# Nanobody design against SecB

The target was the preprotein translocase subunit SecB from Moraxellaceae.

Target sequence: MNIQLISTKAVAIDLSPLEDILEGDMENETNFSFDFNPVFDDNLEFANKFLVAYFGEMRSYKEQFECKVVYIAEFEVDETITSDFLKGNFALINAPAIGYPYFRAFYSNFLLNAGYEPKILPTINFVQLRDDKLKEMDKHPEA

Starting nanobody, numbered sequentially along the chain: DVQLQASGGGSVQAGGSLRLSCVASQNSFRFYYAGWYRQVPGSQRERVALILVDRTFYAGSVEGRFTISRDNAKNSIYLQMNNLKPEDSAVYYCRARNGRGYWGQGTQVTVSS

Computed backbone of the complex, before any changes:
Amino acid sequence: MNIQLISTKAVAIDLSPLEDILEGDMENETNFSFDFNPVFDDNLEFANKFLVAYFGEMRSYKEQFECKVVYIAEFEVDETITSDFLKGNFALINAPAIGYPYFRAFYSNFLLNAGYEPKILPTINFVQLRDDKLKEMDKHPEA
Amino acid sequence: DVQLQASGGGSVQAGGSLRLSCVASQNSFRFYYAGWYRQVPGSQRERVALILVDRTFYAGSVEGRFTISRDNAKNSIYLQMNNLKPEDSAVYYCRARNGRGYWGQGTQVTVSS
């Protein structure tokens, strides 16, 4: 199966000041929370495209900002795909790993252009993240 | 901290309808990614409907029968379920994210033949 990244787009950006005063536990630290979801439209019998949505949230205590980014990478495959594809390694590892450098570069460049210090987003172990996602979907977060 | 409250489940005969609601506790919550998932005992939680920014997506098994919608004025998303089948019986969960992701508590849907 051949996967091609065909486009990327930032679809939501929320940059705001941090308003809380923090007691020394995160001083000079930048926190980054990251997740992603593959998305596929089951309505197309011969669908060969899918999306990966990226979700980032950064909080900088040194520079007193919070930044949330929603970013979409669109992929085309050389075969017709079904909903079971979204549970496979192409959707949960390969495609997210291909799109992540674009998301990372956008995020870093956006913050730099907004006047903040350079930010280096972490490398992501997508194999581990796939495993964590599958475990979460097996659990019943019952009240 | 955001909490999601799902409601609207219940028992209904096959062919009937139900409308699920999910309300966010934060009035300014933006539903960039919002969806409904369902789970039967012993199985993984599966997505049945999704809003991603301005696009909607549905599982093939519910296409044409279920409709997801969003009402920003009420900080809510909905799932209108029509022509219900016994196979639709499950615990339904809402999920939303505007960066960080949140799950609602489940609401039981039971469809009897």

All structures and changes in binding described here were predicted, not measured.

## Round 1: Y32L + G99R

Here Y32L + G99R was examined. Predicted binding was greatly diminished relative to the starting design, the initial baseline. Tyr32 in CDR1 had packed against the target's Ala12 and Val70, while Gly99 in CDR3 had grazed target Phe55 and Glu57. The variant could not be placed reliably, so its contacts offered no explanation, and it was dropped.

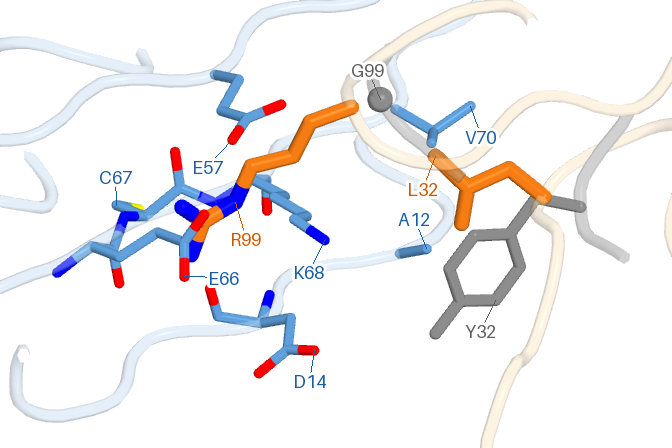
Y32L + G99R laid onto the baseline pose near target Ala12, Glu57 and Val70, with old side chains gray, new ones orange and target residues blue. In every panel, a dashed line is a polar contact in that particular model; the text counts only contacts that most of the models share.

## Round 2: R97Q + G101Y

In the presence of R97Q + G101Y, predicted binding appeared enhanced. In CDR3, Arg97 had formed a salt bridge with the target's Asp35. Gln97 instead hydrogen-bonded to target Asp35 and Asn37 and still packed on Phe55, suggesting that a neutral amide suited this polar stretch of strand. Tyr101 added packing against the target's helical Glu136, where glycine had made no lasting contact. Although binder Arg100 now lay near the like-charged target Arg59, the pair became the baseline.

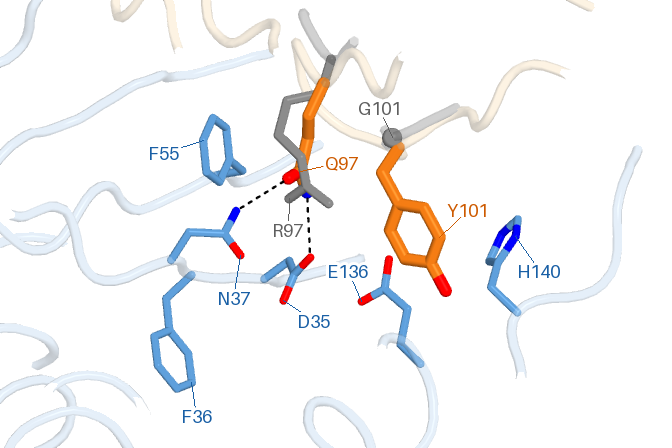
R97Q + G101Y with target Asp35, Asn37, Phe55 and Glu136.

## Round 3: Y32R + L50R

Taken as a pair, Y32R + L50R appeared to strongly disfavor binding in the model. Tyr32 had rested on the target's Ala12 and Val70, and Leu50 in CDR2 on target Val39. Placing charges against these nonpolar residues was plausibly costly, but no dependable pose emerged to confirm it. The baseline stood.

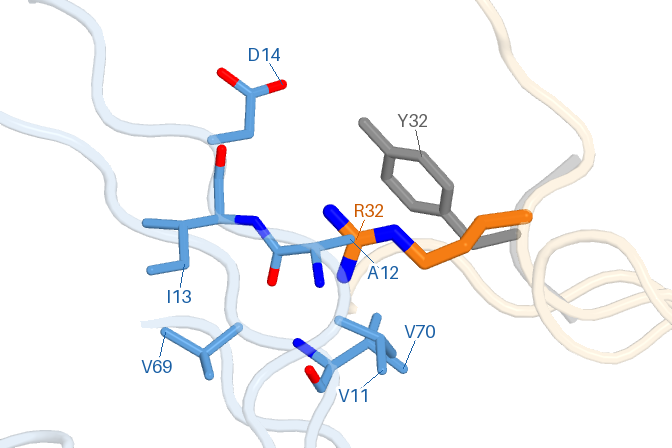
Y32R laid onto the baseline pose near target Ala12, Asp14 and Val70.

## Round 4: N98F + G99T

Note on N98F + G99T: predicted binding went up. Asn98 and Gly99 had only brushed the target's strands. Phe98 now lay across target Phe55, Gly56, Glu57, Lys68 and Val70, while Thr99 packed on Ser33, Phe34 and Phe55. The gain probably came from covering this partly hydrophobic surface. The pose shifted, giving binder Tyr32 a hydrogen bond to target Asp14 and costing some framework contacts with target Met137 and Asp138. Both edits joined the baseline.

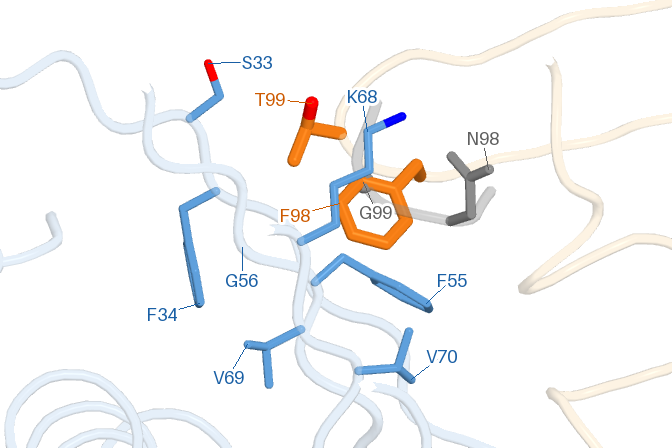
N98F + G99T with target Ser33, Phe34, Phe55, Lys68 and Val70.

## Round 5: Y33N + L52K

Here Y33N + L52K was examined. Predicted binding was sharply diminished. Tyr33 in CDR1 had packed on the target's Asn37 and Phe55, and Leu52 in CDR2 on target Ala53, Phe55 and Ile72. The nanobody adopted a different pose, with Asn33 just reaching target Asn37 and Lys52 skimming Met137. Losing the nonpolar cover around target Phe55 likely unseated the original arrangement. Neither edit was kept.

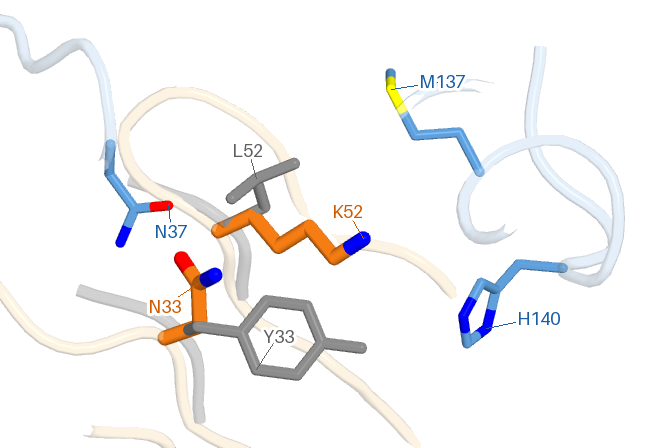
Y33N + L52K near target Asn37, Met137 and His140, with the old binder laid onto the new pose.

## Round 6: Y33H + T99L

In the presence of Y33H + T99L, predicted binding appeared much diminished. His33 kept tyrosine's contact with the target's Phe55 but exchanged Asn37 for Val39. Leu99 touched the same target residues as threonine had. Binder Tyr32 lost target Ala12 and Asp14, which binder Phe31 took over. These exchanges did not explain so large a drop. The baseline was retained.

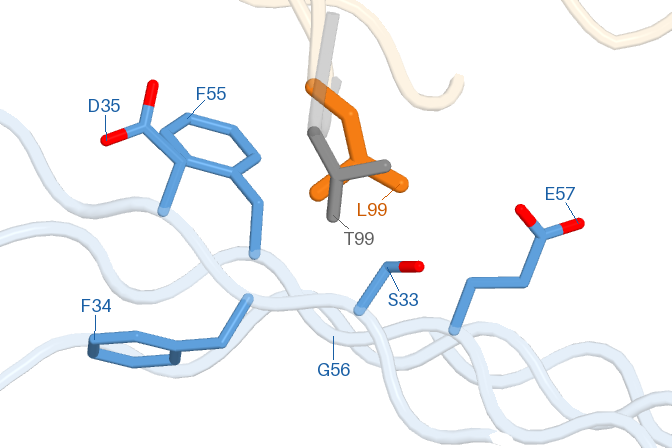
T99L with target Ser33, Phe34 and Phe55.

## Round 7: Y33L + T99V

Taken together, Y33L + T99V appeared roughly binding-neutral in the model. Leu33 preserved the packing on the target's Asn37 and Phe55. Val99, close to threonine in shape, kept target Ser33, Phe34 and Phe55 and added Gly56. This suggested that neither the aromatic ring at binder position 33 nor the hydroxyl at 99 was essential. The edits were not carried forward.

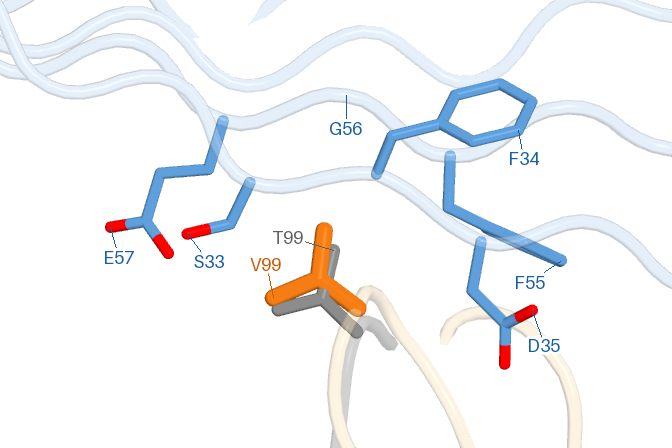
T99V with target Ser33, Phe34, Phe55 and Gly56.

## Round 8: Y32F + F57L

Note on Y32F + F57L: predicted binding went down. Tyr32 had packed on the target's Ala12, Asp14, Lys68 and Val70 and hydrogen-bonded to Asp14. Lacking the hydroxyl, Phe32 kept only Ala12 in a shifted pose. In CDR2, Leu57 retained phenylalanine's contacts with target Val39 and Asp41 and added Phe40. The visible loss was thus at position 32, though either edit could have contributed. The baseline did not change.

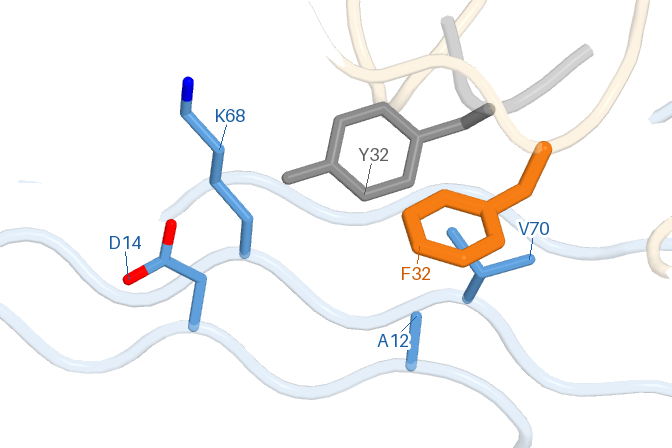
Y32F with target Ala12, Asp14, Lys68 and Val70.

## Round 9: Y32R + R55P

Here Y32R + R55P was examined. Predicted binding was heavily diminished. Arg32 formed a salt bridge with the target's Asp14 and still packed on Val70, but it lost Ala12 and sat near the positive Lys68, which may have offset the new pairing. In CDR2, Arg55 had scarcely reached target Leu51, and Pro55 made no stable contact. Proline may also have strained the loop. The pair was discarded.

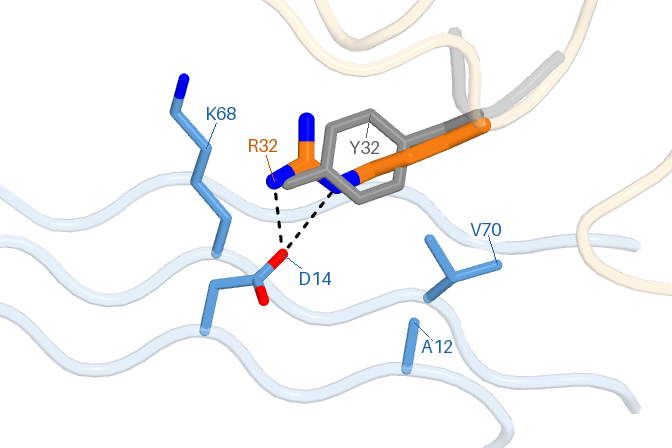
Y32R with target Ala12, Asp14, Lys68 and Val70.

## Round 10: Y33L + F98E

In the presence of Y33L + F98E, predicted binding appeared diminished. Leu33 again held the target's Asn37 and Phe55. Glu98 made a salt bridge with target Lys68 but gave up the ring's packing on Phe55, Gly56, Glu57 and Val70. Since Y33L had been tolerated in round 7, F98E was the likelier cause, with an ion pair seemingly a poor substitute for broad packing. The baseline stayed.

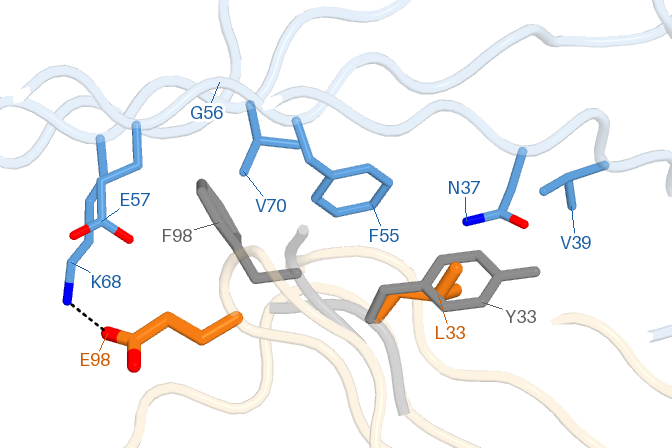
Y33L + F98E with target Asn37, Phe55, Lys68 and Val70.

## Round 11: Y33L + Y101D

Taken as a pair, Y33L + Y101D appeared to leave predicted binding about the same. Leu33 packed on the target's Asn37 and Phe55 and also reached Val39. In the baseline, Tyr101 had hydrogen-bonded to target Asp35 and Lys133 and packed on Glu136. Asp101 lost all this and sat near Glu136's like charge. New hydrogen bonds from framework Gln44 to target Lys87 and Asp138 may have compensated, or position 101 may have mattered little. Neither edit was adopted.

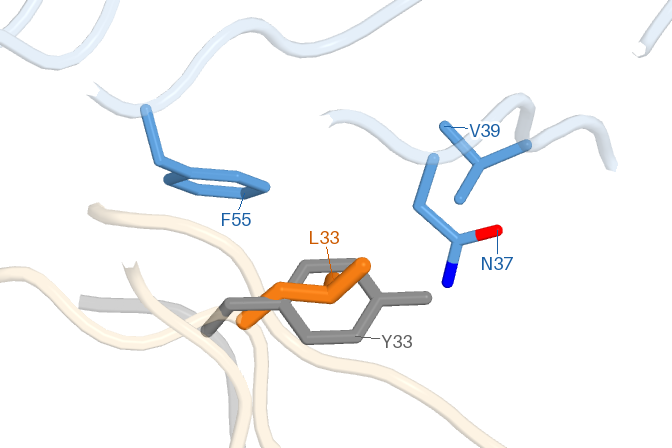
Y33L with target Asn37, Val39 and Phe55.

## Round 12: Y33E + F98N

Note on Y33E + F98N: predicted binding fell. Glu33 hydrogen-bonded to the target's Asn37, where tyrosine had packed, and stayed against Phe55. Asn98, the starting residue, made only glancing contact with target Phe55, Lys68 and Val70, and binder Thr99 also lost its packing on Phe55. The new hydrogen bond apparently could not make up for uncovering this patch. The baseline was kept.

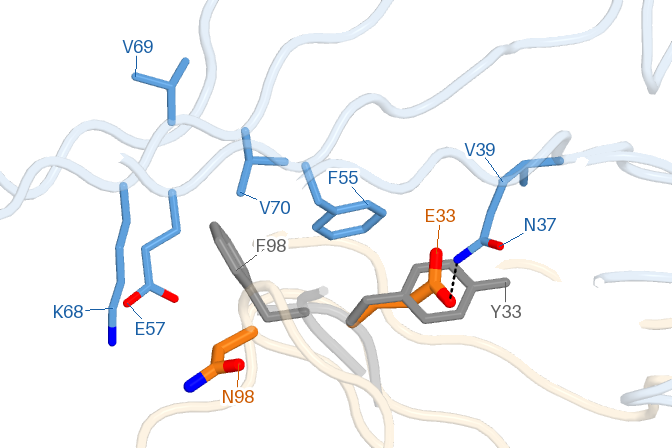
Y33E + F98N with target Asn37, Phe55, Lys68 and Val70.

## Round 13: Y33M + A34M

Here Y33M + A34M was examined. Predicted binding was enhanced. Met33 kept the target's Asn37 and Phe55 and extended to Val39. Leucine had done likewise in round 11 without a net gain, so that contact was probably not the whole explanation. Met34, like alanine, had no steady contact with the target, so any effect was presumably indirect. The pose shifted: binder Tyr32 left target Ala12 and Asp14, binder Phe31 packed on Ala12 and Ile13, and binder Ser28 reached target Lys68. The pair became the baseline.

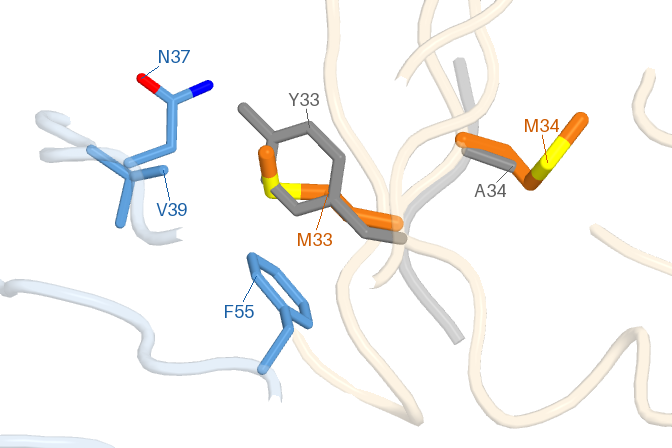
Y33M + A34M with target Asn37, Val39 and Phe55.

## Round 14: F57L + F98I

In the presence of F57L + F98I, predicted binding appeared greatly diminished. Leu57 kept the target's Val39 and Phe40 but traded Leu51 for Asp41. Ile98 held target Phe55, Glu57 and Lys68 but lost Gly56 and Val70, and the salt bridge from binder Arg95 to target Glu136 disappeared. Branched aliphatic side chains seemingly covered these sites less well than flat rings. Both edits were set aside.

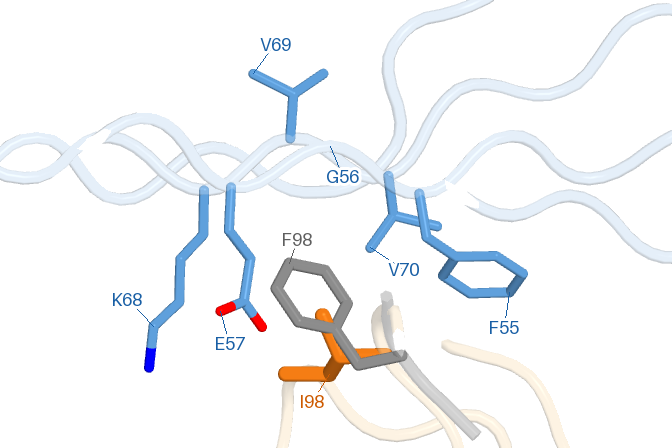
F98I with target Phe55, Gly56, Glu57, Lys68 and Val70.

## Round 15: F57G + F98T

Taken together, F57G + F98T appeared to disfavor binding in the model. Gly57 lost the packing on the target's Val39, Phe40 and Leu51 and merely grazed the loop from Phe40 to Asp42. Thr98 only brushed target Asp35, Phe55 and Glu57. Lost packing was the likely cost, although the contacts did not explain why the drop was smaller than in round 14. The baseline stood.

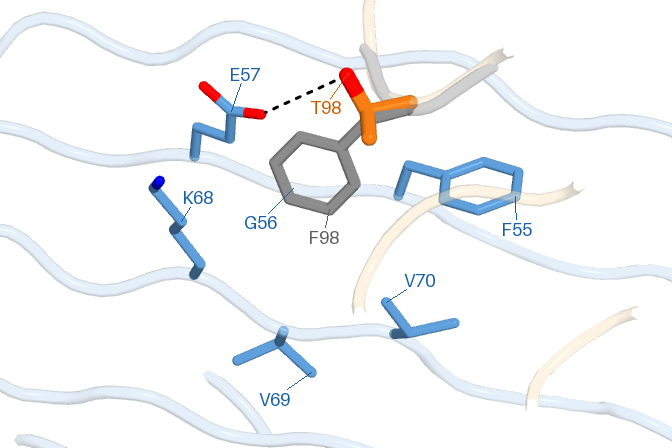
F98T with target Phe55, Glu57, Lys68 and Val70.

## The resulting design

The best design was the round 13 baseline, carrying Y33M + A34M + R97Q + N98F + G99T + G101Y. It was predicted to bind far better than the starting nanobody, with a confidently modelled interface.

Final sequence: DVQLQASGGGSVQAGGSLRLSCVASQNSFRFYMMGWYRQVPGSQRERVALILVDRTFYAGSVEGRFTISRDNAKNSIYLQMNNLKPEDSAVYYCRAQFTRYYWGQGTQVTVSS

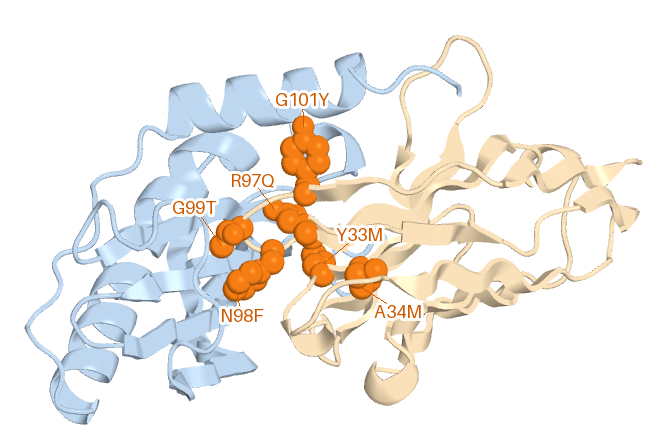
The final complex, with the target pale blue, the binder pale orange and side chains that differ from the start as orange spheres.

## What the predictions favored

The interface centered on the target's Phe55 and the strands around it. Because edits always came in pairs, preferences at single positions remained inferences.

The predictions favored an aromatic ring at binder position 98, spanning target Phe55 to Val70 across neighboring strands, with compact threonine or valine at 99. They favored methionine, and tolerated leucine, at 33, against target Asn37, Val39 and Phe55. Glutamine at 97 suited target Asp35 and Asn37. Tyr101 packed on target Glu136 but seemed less critical. The best design also kept hydrophobic Leu50, Leu52 and Phe57 over target Val39, Leu51, Ala53 and Phe55, and covered target Ala12 and Val70 with Phe31.

The predictions argued against charges on these nonpolar patches, even where a salt bridge formed, and against smaller side chains at binder positions 57 and 98. Variants with Asn, His or Glu at 33, or Leu at 99, also lost ground. So did every variant that replaced Tyr32, although Phe31 eventually took over its contacts.